# Minibinder variants against bacterial arsenate reductase

A cysteine set in a loop is the landmark of this site on bacterial arsenate reductase, the enzyme that converts arsenate to arsenite. Here, variants of a 94-residue minibinder are ranked against that site. All structures and outcomes are computational predictions, and none comes from an assay.

Target sequence: MSHASVRIYHNNRCSKSRAACQLIAEKGIDAEIVDYLKTPPSHEELRELLRKLGMRPSELVRRGEAVFKAHYAGRSLSEDEWLQALLTHPILIERPIVVSGDQAVLGRPPEKVLELL

Starting binder: SREAEREEYRRRMRAFLAGDESADAIFELFLKAPYVFPGSPIDELFPGLRDNLESYAEQQDDPDAEVFKKWSPEERREYLRELVRDPAEEKLDQ

Modelled complex:
């Protein structure tokens, strides 16, 4: 029964994000693909994603990005400040994120997305 | 053996950090490794390293990677060494 729509916050340059898209497609699901780098989440949208993921903002930060090294490495930020960092620099948002109804998972490894499908 | 495979990965990582192996060799090692759930030996030995290498590779071709594109070749090389060193450091000293 497919009552809930599926959304994937996707970056096509990310192998795990592409793999997650492939798994969803193999299930026959026509998921909404969100290019969050082109259309960044609003403050409210990001807070809701984190709530559904059960994650703090600091846990969603990609620490391997040059942006992180240049602006945030070695700093002690509050969770509200990390939330602002993710909003300011969407490339820092870990991906893929798959959302179905009130649930979300981080597709790392990609097979975790199957838990929502 | 699985331990012999792990020691070969450690050897390759030490060689890279010492400057004896190219960045291309390290990318080939990790980019050829399949995603295996719950995990491949290389991902288990060096958690997060593949993600760091993917991030580096993504930024090389990203027109919006303004910070990365402003770095000199030497700065990019040092950044790559940090991305490799941080997840591997404790594991290689054992």
């Amino acid at each position: 029964m497919s009552h809930a729509s599926v959304r994937i916050y996707h970056n096509n340059r990310c192998s795990k994000s592409r793999a997650a898209c492939q798994l969803i497609a193999e299930k026959g699901i026509d998921a909404e693909i969100v290019d969050y780098l082109k259309t960044p989440p609003s403050h409210e949208e990001l807070r809701e994603l984190l709530r559904k993921l059960g994650m703090r903002p600091s846990e969603l930060v990609r620490r391997g990005e040059a942006v992180f090294k240049a602006h945030y490495a070695g700093r002690s930020l509050s969770e509200d400040e990390w939330l602002q960092a993710l909003l300011t620099h969407p490339i820092l948002i870990e991906r893929p994120i798959v959302v179905s109804g009130d649930q979300a998972v981080l597709g790392r490894p990609p097979e975790k997305v199957l838990e929502l499908l | 053996s699985r331990e012999a495979e792990r020691e070969e990965y450690r050897r390759r990582m030490r060689a890279f950090l010492a400057g004896d192996e190219s960045a291309d060799a390290i990318f080939e090692l990790f980019l050829k490794a399949p995603y295996v759930f719950p995990g491949s030996p290389i991902d288990e030995l060096f958690p997060g390293l593949r993600d760091n290498l993917e991030s580096y590779a993504e930024q090389q071709d990203d027109p919006d990677a303004e910070v990365f594109k402003k770095w000199s070749p030497e700065e990019r090389r040092e950044y790559l060494r940090e991305l490799v060193r941080d997840p591997a450091e404790e594991k290689l000293d054992q």

The binder's helix 4 lies near the cysteine, C14, and meets target S15, R62, R95 and R108. Helix 5 and the loop before it cover target G64 to K69, while an earlier binder loop reaches target K16 and P109. Each variant is made from, and compared with, the best design so far, called the parent sequence. Mutations are always in the binder.

1. Y79F removes the hydroxyl from a helix 5 tyrosine that hydrogen-bonds to the backbone of target G64 and A66 and rests against A66 and K69. With Y79F in place, predicted binding rises. The phenylalanine gives up the hydrogen bonds but keeps the packing and extends it to target E65, suggesting that the ring matters more than the hydroxyl. Y79F joins the parent sequence.

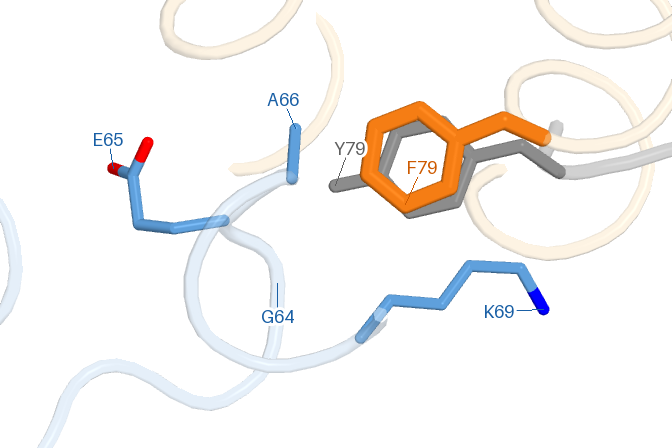
Y79F is shown with the old side chain in gray, the new one in orange, and target G64, E65, A66 and K69 in blue. Dashes in these pictures mark polar contacts in a single prediction; a bond that most other predictions lack is treated as absent in the text.

2. The binder is altered by D51T, replacing a helix 4 aspartate that forms salt bridges with target K16 and R108. Its predicted grip is thereby greatly loosened. No reliable placement on the target emerges, plausibly because neutral threonine cannot pair with those positive charges. D51 stays.

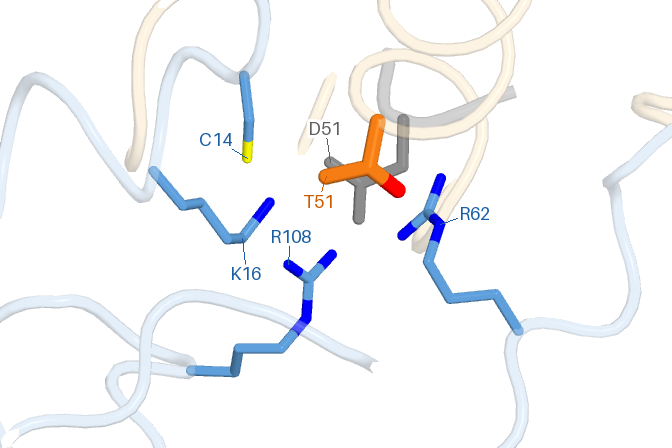
D51T is laid onto the parent's pose beside target C14, K16, R62 and R108.

3. D51W exchanges the same salt-bridging aspartate for a large aromatic residue. If I had to sum up the prediction for D51W in a word, it'd be worse. The binder shifts, and the tryptophan lies against target L106 and R108. That packing probably repays only part of the lost charge pairing, and the parent sequence is unchanged.

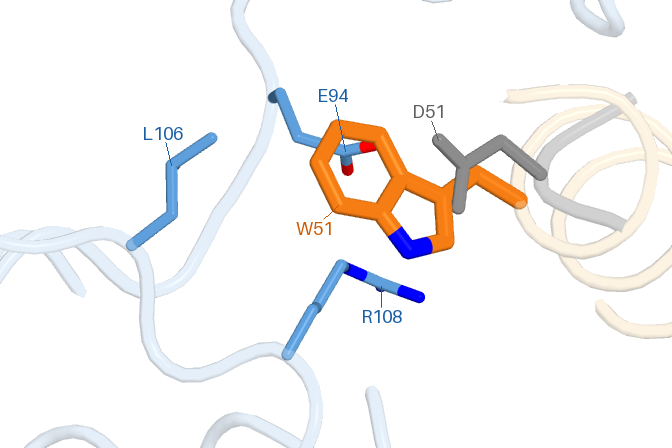
D51W is shown near target E94, L106 and R108, with the old binder laid onto the new pose.

4. D51Q offers target K16 and R108 a longer, neutral amide in place of the aspartate. The D51Q variant is expected to show far weaker binding than the parent sequence. Its position on the target is uncertain. Since all three uncharged replacements fall short, polarity alone seems no substitute for the negative charge, and D51 is kept.

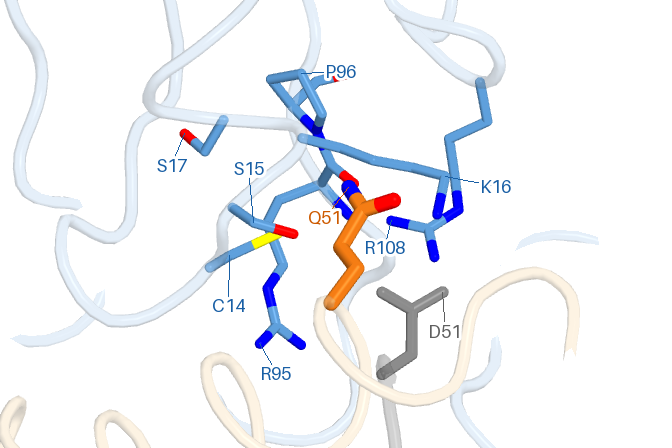
D51Q is laid onto the parent's pose among target residues including C14, K16, R95 and R108.

5. S55D puts an acid in place of a helix 4 serine that hydrogen-bonds to target E65. When S55D is introduced, the modelled complex is much weaker. There is no trustworthy structure to inspect, but a carboxylate would likely repel the glutamate to which serine can donate a hydrogen bond. S55 remains.

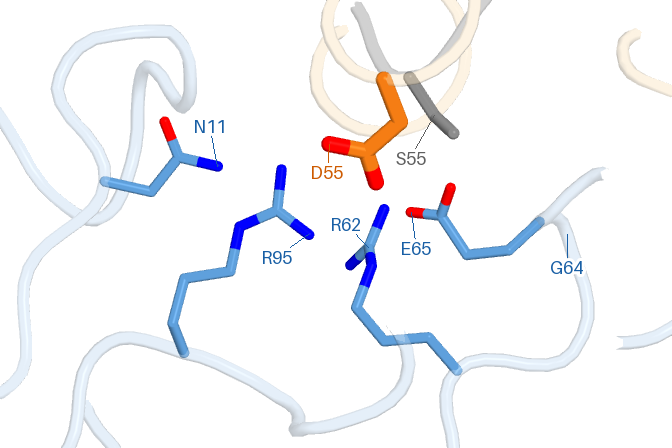
S55D is laid onto the parent's pose near target N11, R62, G64, E65 and R95.

6. N52H changes a helix 4 asparagine that only grazes target G64. With N52H in place, predicted binding falls sharply. The binder has no well-defined placement, which so slight an original contact does not explain. The mutation is dropped.

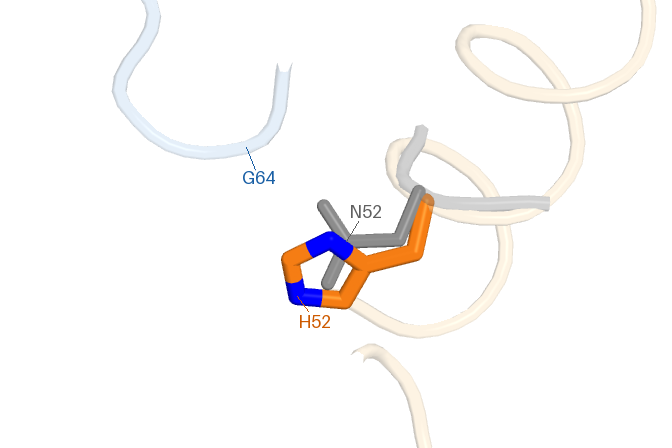
N52H is shown beside target G64.

7. The binder is altered by L83F, enlarging a helix 5 leucine that sits against target G64. Its computed grip is thereby loosened a great deal, and no dependable complex emerges. Glycine has no side chain, so the leucine lies against the target's backbone, where a rigid ring may not fit. L83 is retained.

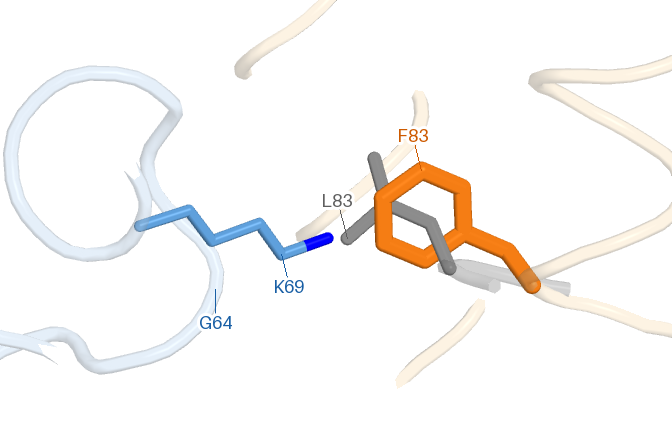
L83F is shown with target G64 and K69.

8. D43W and S55K come together: binder D43, in helix 3, has no lasting target contact, while S55 hydrogen-bonds to target E65. If I had to sum up the pair's predicted binding, it'd be far worse. The binder cannot be placed with confidence. Lysine might suit the glutamate's charge, but it is long and could be repelled by target R62 and R95. Neither mutation can be blamed alone, and neither is kept.

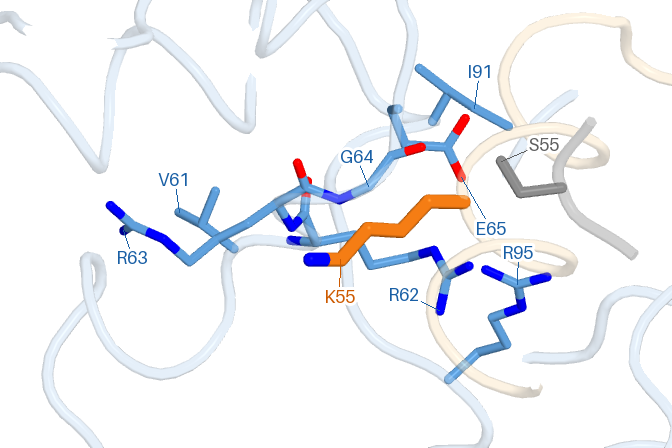
S55K is laid onto the parent's pose among target residues including R62, G64, E65 and R95.

9. F37I replaces a loop phenylalanine lying against target E111 with a smaller, branched hydrophobe. The F37I variant is expected to show far stronger binding than the parent sequence. The isoleucine meets target L23, and binder Y35 gains contact with target S15. A nonpolar neighbor plausibly suits this position better than a charged one. F37I is carried forward with Y79F.

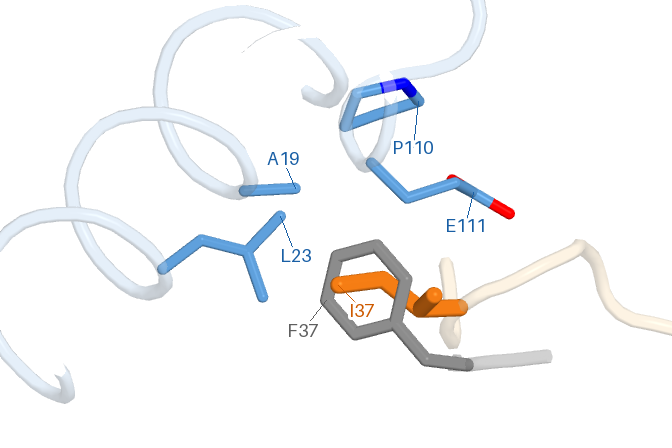
F37I is shown with target A19, L23, P110 and E111.

10. G39Y and G48E give side chains to two glycines, one in a loop and one in helix 4, neither in steady contact with the target. When both are introduced, the predicted complex is tighter. Y39 lies against target E111 and hydrogen-bonds to it, while E48 forms a salt bridge with target R108. Binder D51 trades target K16 for R62, and binder I37 leaves target L23. The wider interface probably helps, though the credit cannot be divided. Both mutations enter the parent sequence.

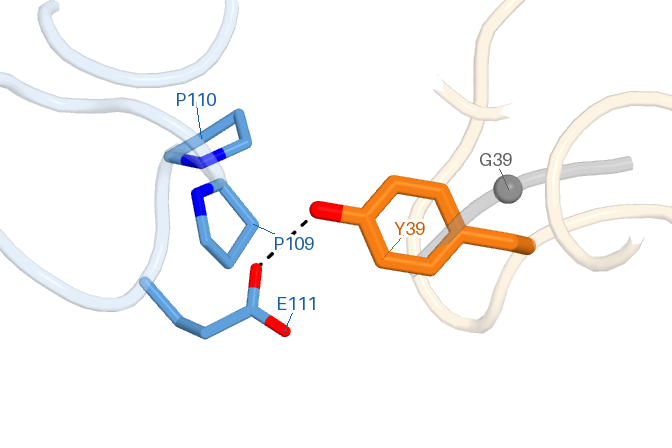
G39Y is shown with target P109, P110 and E111.

11. E54Q neutralizes a helix 4 glutamate that nestles against target C14 and S15, hydrogen-bonding to that serine's backbone and side chain. With E54Q in place, computed binding falls steeply. Glutamine keeps the hydrogen bonds but loses the packing, and binder Y39 parts from target E111. A charged carboxylate may be the stronger acceptor for this serine. E54 stays.

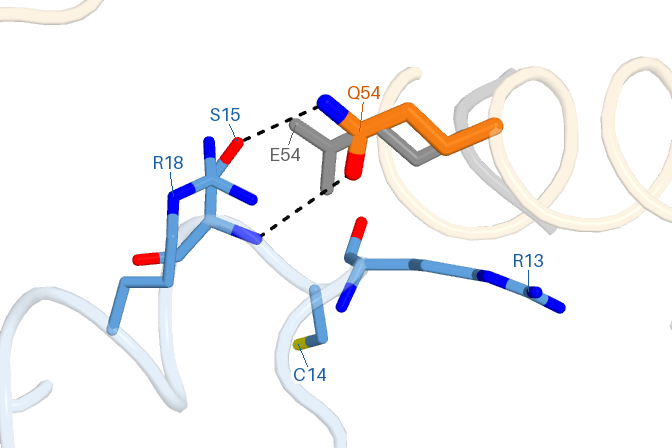
E54Q is shown with target R13, C14, S15 and R18.

12. The binder is altered by S55D and V67E, changing the serine bonded to target E65 and a loop valine that touches target A66, V67 and A70. Its predicted grip is thereby much loosened. D55 forms salt bridges with target R62 and R95 but sits near the negative E65, while binder E67 contacts target A70 and hydrogen-bonds to H71. S55D alone is very costly in variant 5, so it may account for this result too. Neither mutation is adopted.

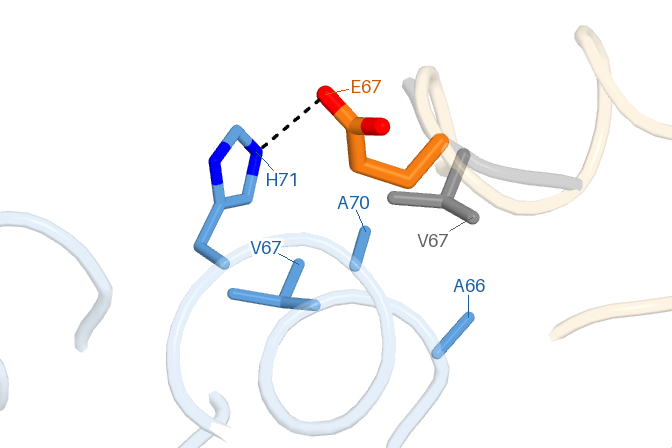
Binder mutation V67E is shown with target A66, V67, A70 and H71.

13. V67W enlarges that same binder valine, which faces target A66, V67 and A70. In a word, the prediction for V67W is worse. Tryptophan keeps those contacts and adds target H71, but binder E66 loses its hydrogen bond to that histidine. The bulk may displace a useful neighbor, and the valine is kept.

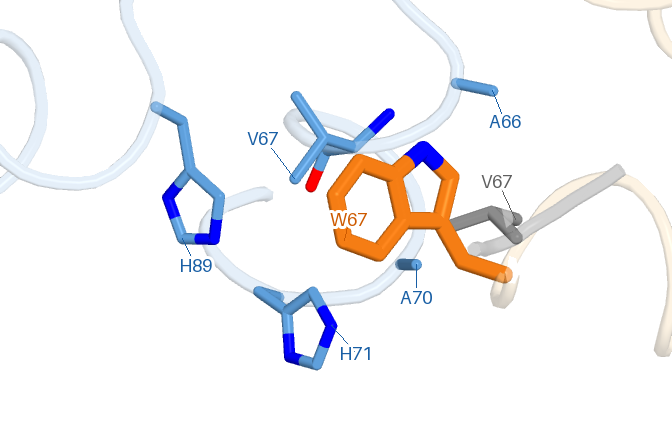
Binder mutation V67W is shown with target A66, V67, A70, H71 and H89.

14. Y39F removes the loop hydroxyl that bonds to target E111, and D51P replaces the aspartate now paired with target R62, R95 and R108. This variant is predicted to bind far more weakly than the parent sequence, with no reliable bound arrangement. Proline removes the charge and may distort helix 4, in keeping with the other losses at position 51, though Y39F could contribute. Both are set aside.

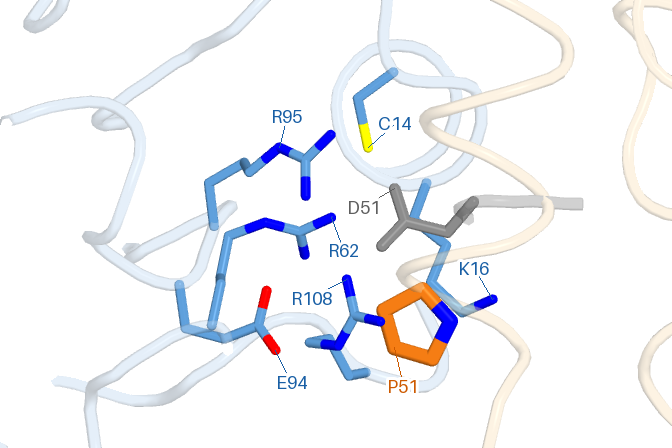
D51P is laid onto the parent's pose near target C14, K16, R62, E94, R95 and R108.

15. F79T shrinks the helix 5 phenylalanine that covers target E65, A66 and K69. When F79T is introduced, the modelled complex is far weaker. Threonine only brushes target K69, and binder V67 loses its hold on target A66 and V67. The ring, which both tyrosine and phenylalanine supply, appears to support this whole patch. F79 remains.

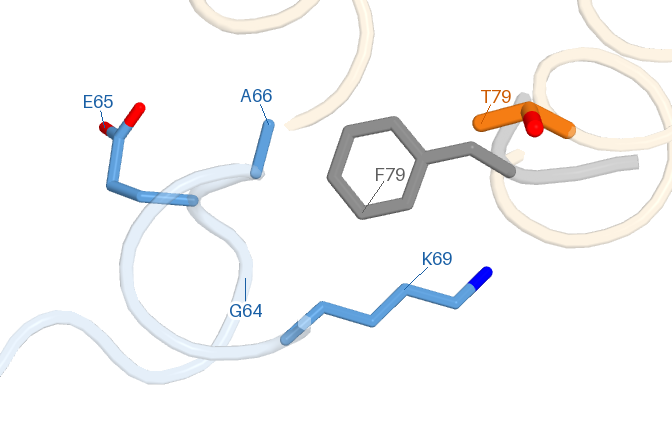
F79T is shown with target G64, E65, A66 and K69.

16. Y39W puts a larger ring where the loop tyrosine touches and hydrogen-bonds to target E111. With Y39W in place, predicted binding falls. Tryptophan finds no stable partner, and binder Y35 loses contact with target K16 and A19. Tyrosine's shape and hydroxyl seem better matched to this spot, so Y39 stays.

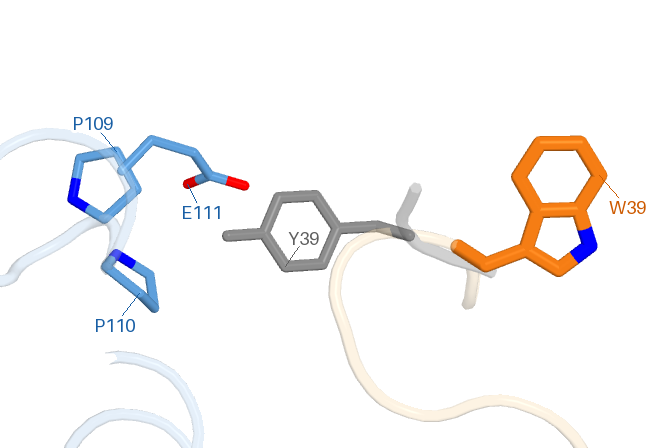
Y39W is shown with target P109, P110 and E111.

17. The binder is altered by I37K and L83Y, changing the loop isoleucine now resting on target P110 and the helix 5 leucine on target G64. Its computed grip is thereby greatly loosened. K37 scarcely reaches target L23 and E111. Y83 keeps the packing and hydrogen-bonds to target K69 and the G64 backbone, yet binder E66 and V67 lose contacts. The new bonds apparently cannot offset those losses, but the pair does not reveal which mutation is responsible. Neither is kept.

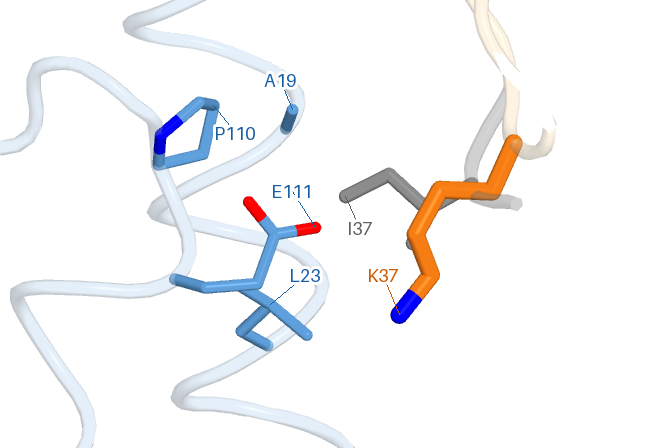
I37K is shown with target A19, L23, P110 and E111.

18. E54T shortens and neutralizes the glutamate held against target C14 and S15. If I had to sum up the prediction for E54T, it'd be much worse. Threonine only skims target R13, and binder E58, Q59 and D61 lose polar contacts further along helix 4. Taken with E54Q, this suggests that the position needs both reach and charge. E54 is retained.

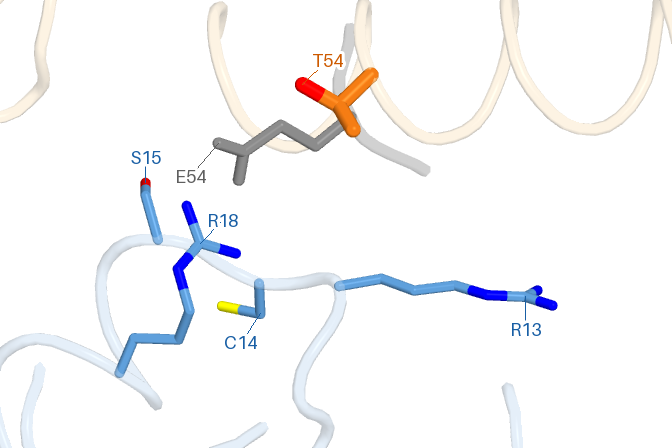
E54T is shown with target R13, C14, S15 and R18.

19. L83Y, now alone, replaces the leucine against target G64. The L83Y variant is expected to show far weaker binding than the parent sequence. Here the tyrosine makes no consistent target contact, and binder D51 loses its salt bridge with target R95. As with L83F, an aromatic ring seems to fit poorly, which could also explain variant 17. The leucine stays.

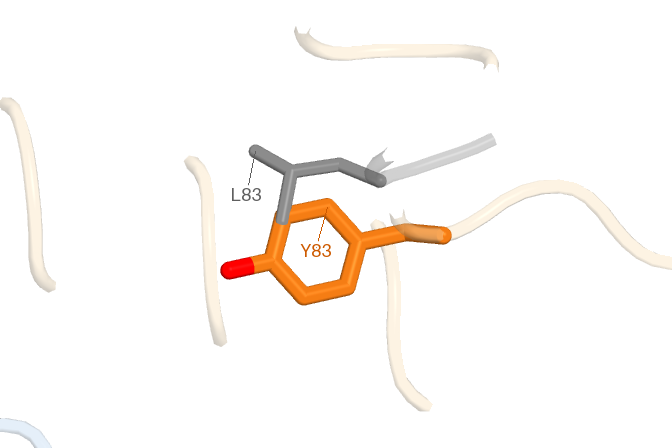
L83Y is shown with the old binder laid onto the new pose and no target residue near enough to draw.

The best design overall is variant 10, which carries F37I, G39Y, G48E and Y79F. Its predicted binding ranks far above that of the starting binder, and its interface is modelled with confidence.

Final binder: SREAEREEYRRRMRAFLAGDESADAIFELFLKAPYVIPYSPIDELFPELRDNLESYAEQQDDPDAEVFKKWSPEERREFLRELVRDPAEEKLDQ

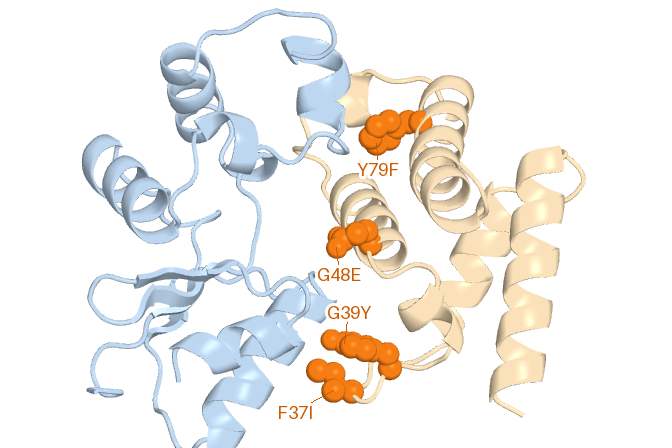
The whole final complex is shown with the target in pale blue, the binder in pale orange, and side chains that differ from the start as orange spheres.

For this target, the predictions favor an acidic face on helix 4, with each charge precisely placed. Binder D51 pairs with target R62, R95 and R108, E48 adds a bridge to R108, and position 54 calls for a glutamate long enough to reach target C14 and S15. Position 55, beside target E65, does best as a small, neutral serine, and position 52 favors asparagine over histidine.

On the flanks, the predictions favor side chains of matching size. One side has phenylalanine at 79, leucine at 83 and valine at 67, covering target G64 to A70. The other has a compact isoleucine at 37 on target P110 and a tyrosine at 39 bonded to target E111, with binder Y35 packed alongside. The predictions argue against neutralizing 51 or 54, placing a charge at 55, removing the ring at 79, adding one at 83, or using tryptophan at 39 or 67.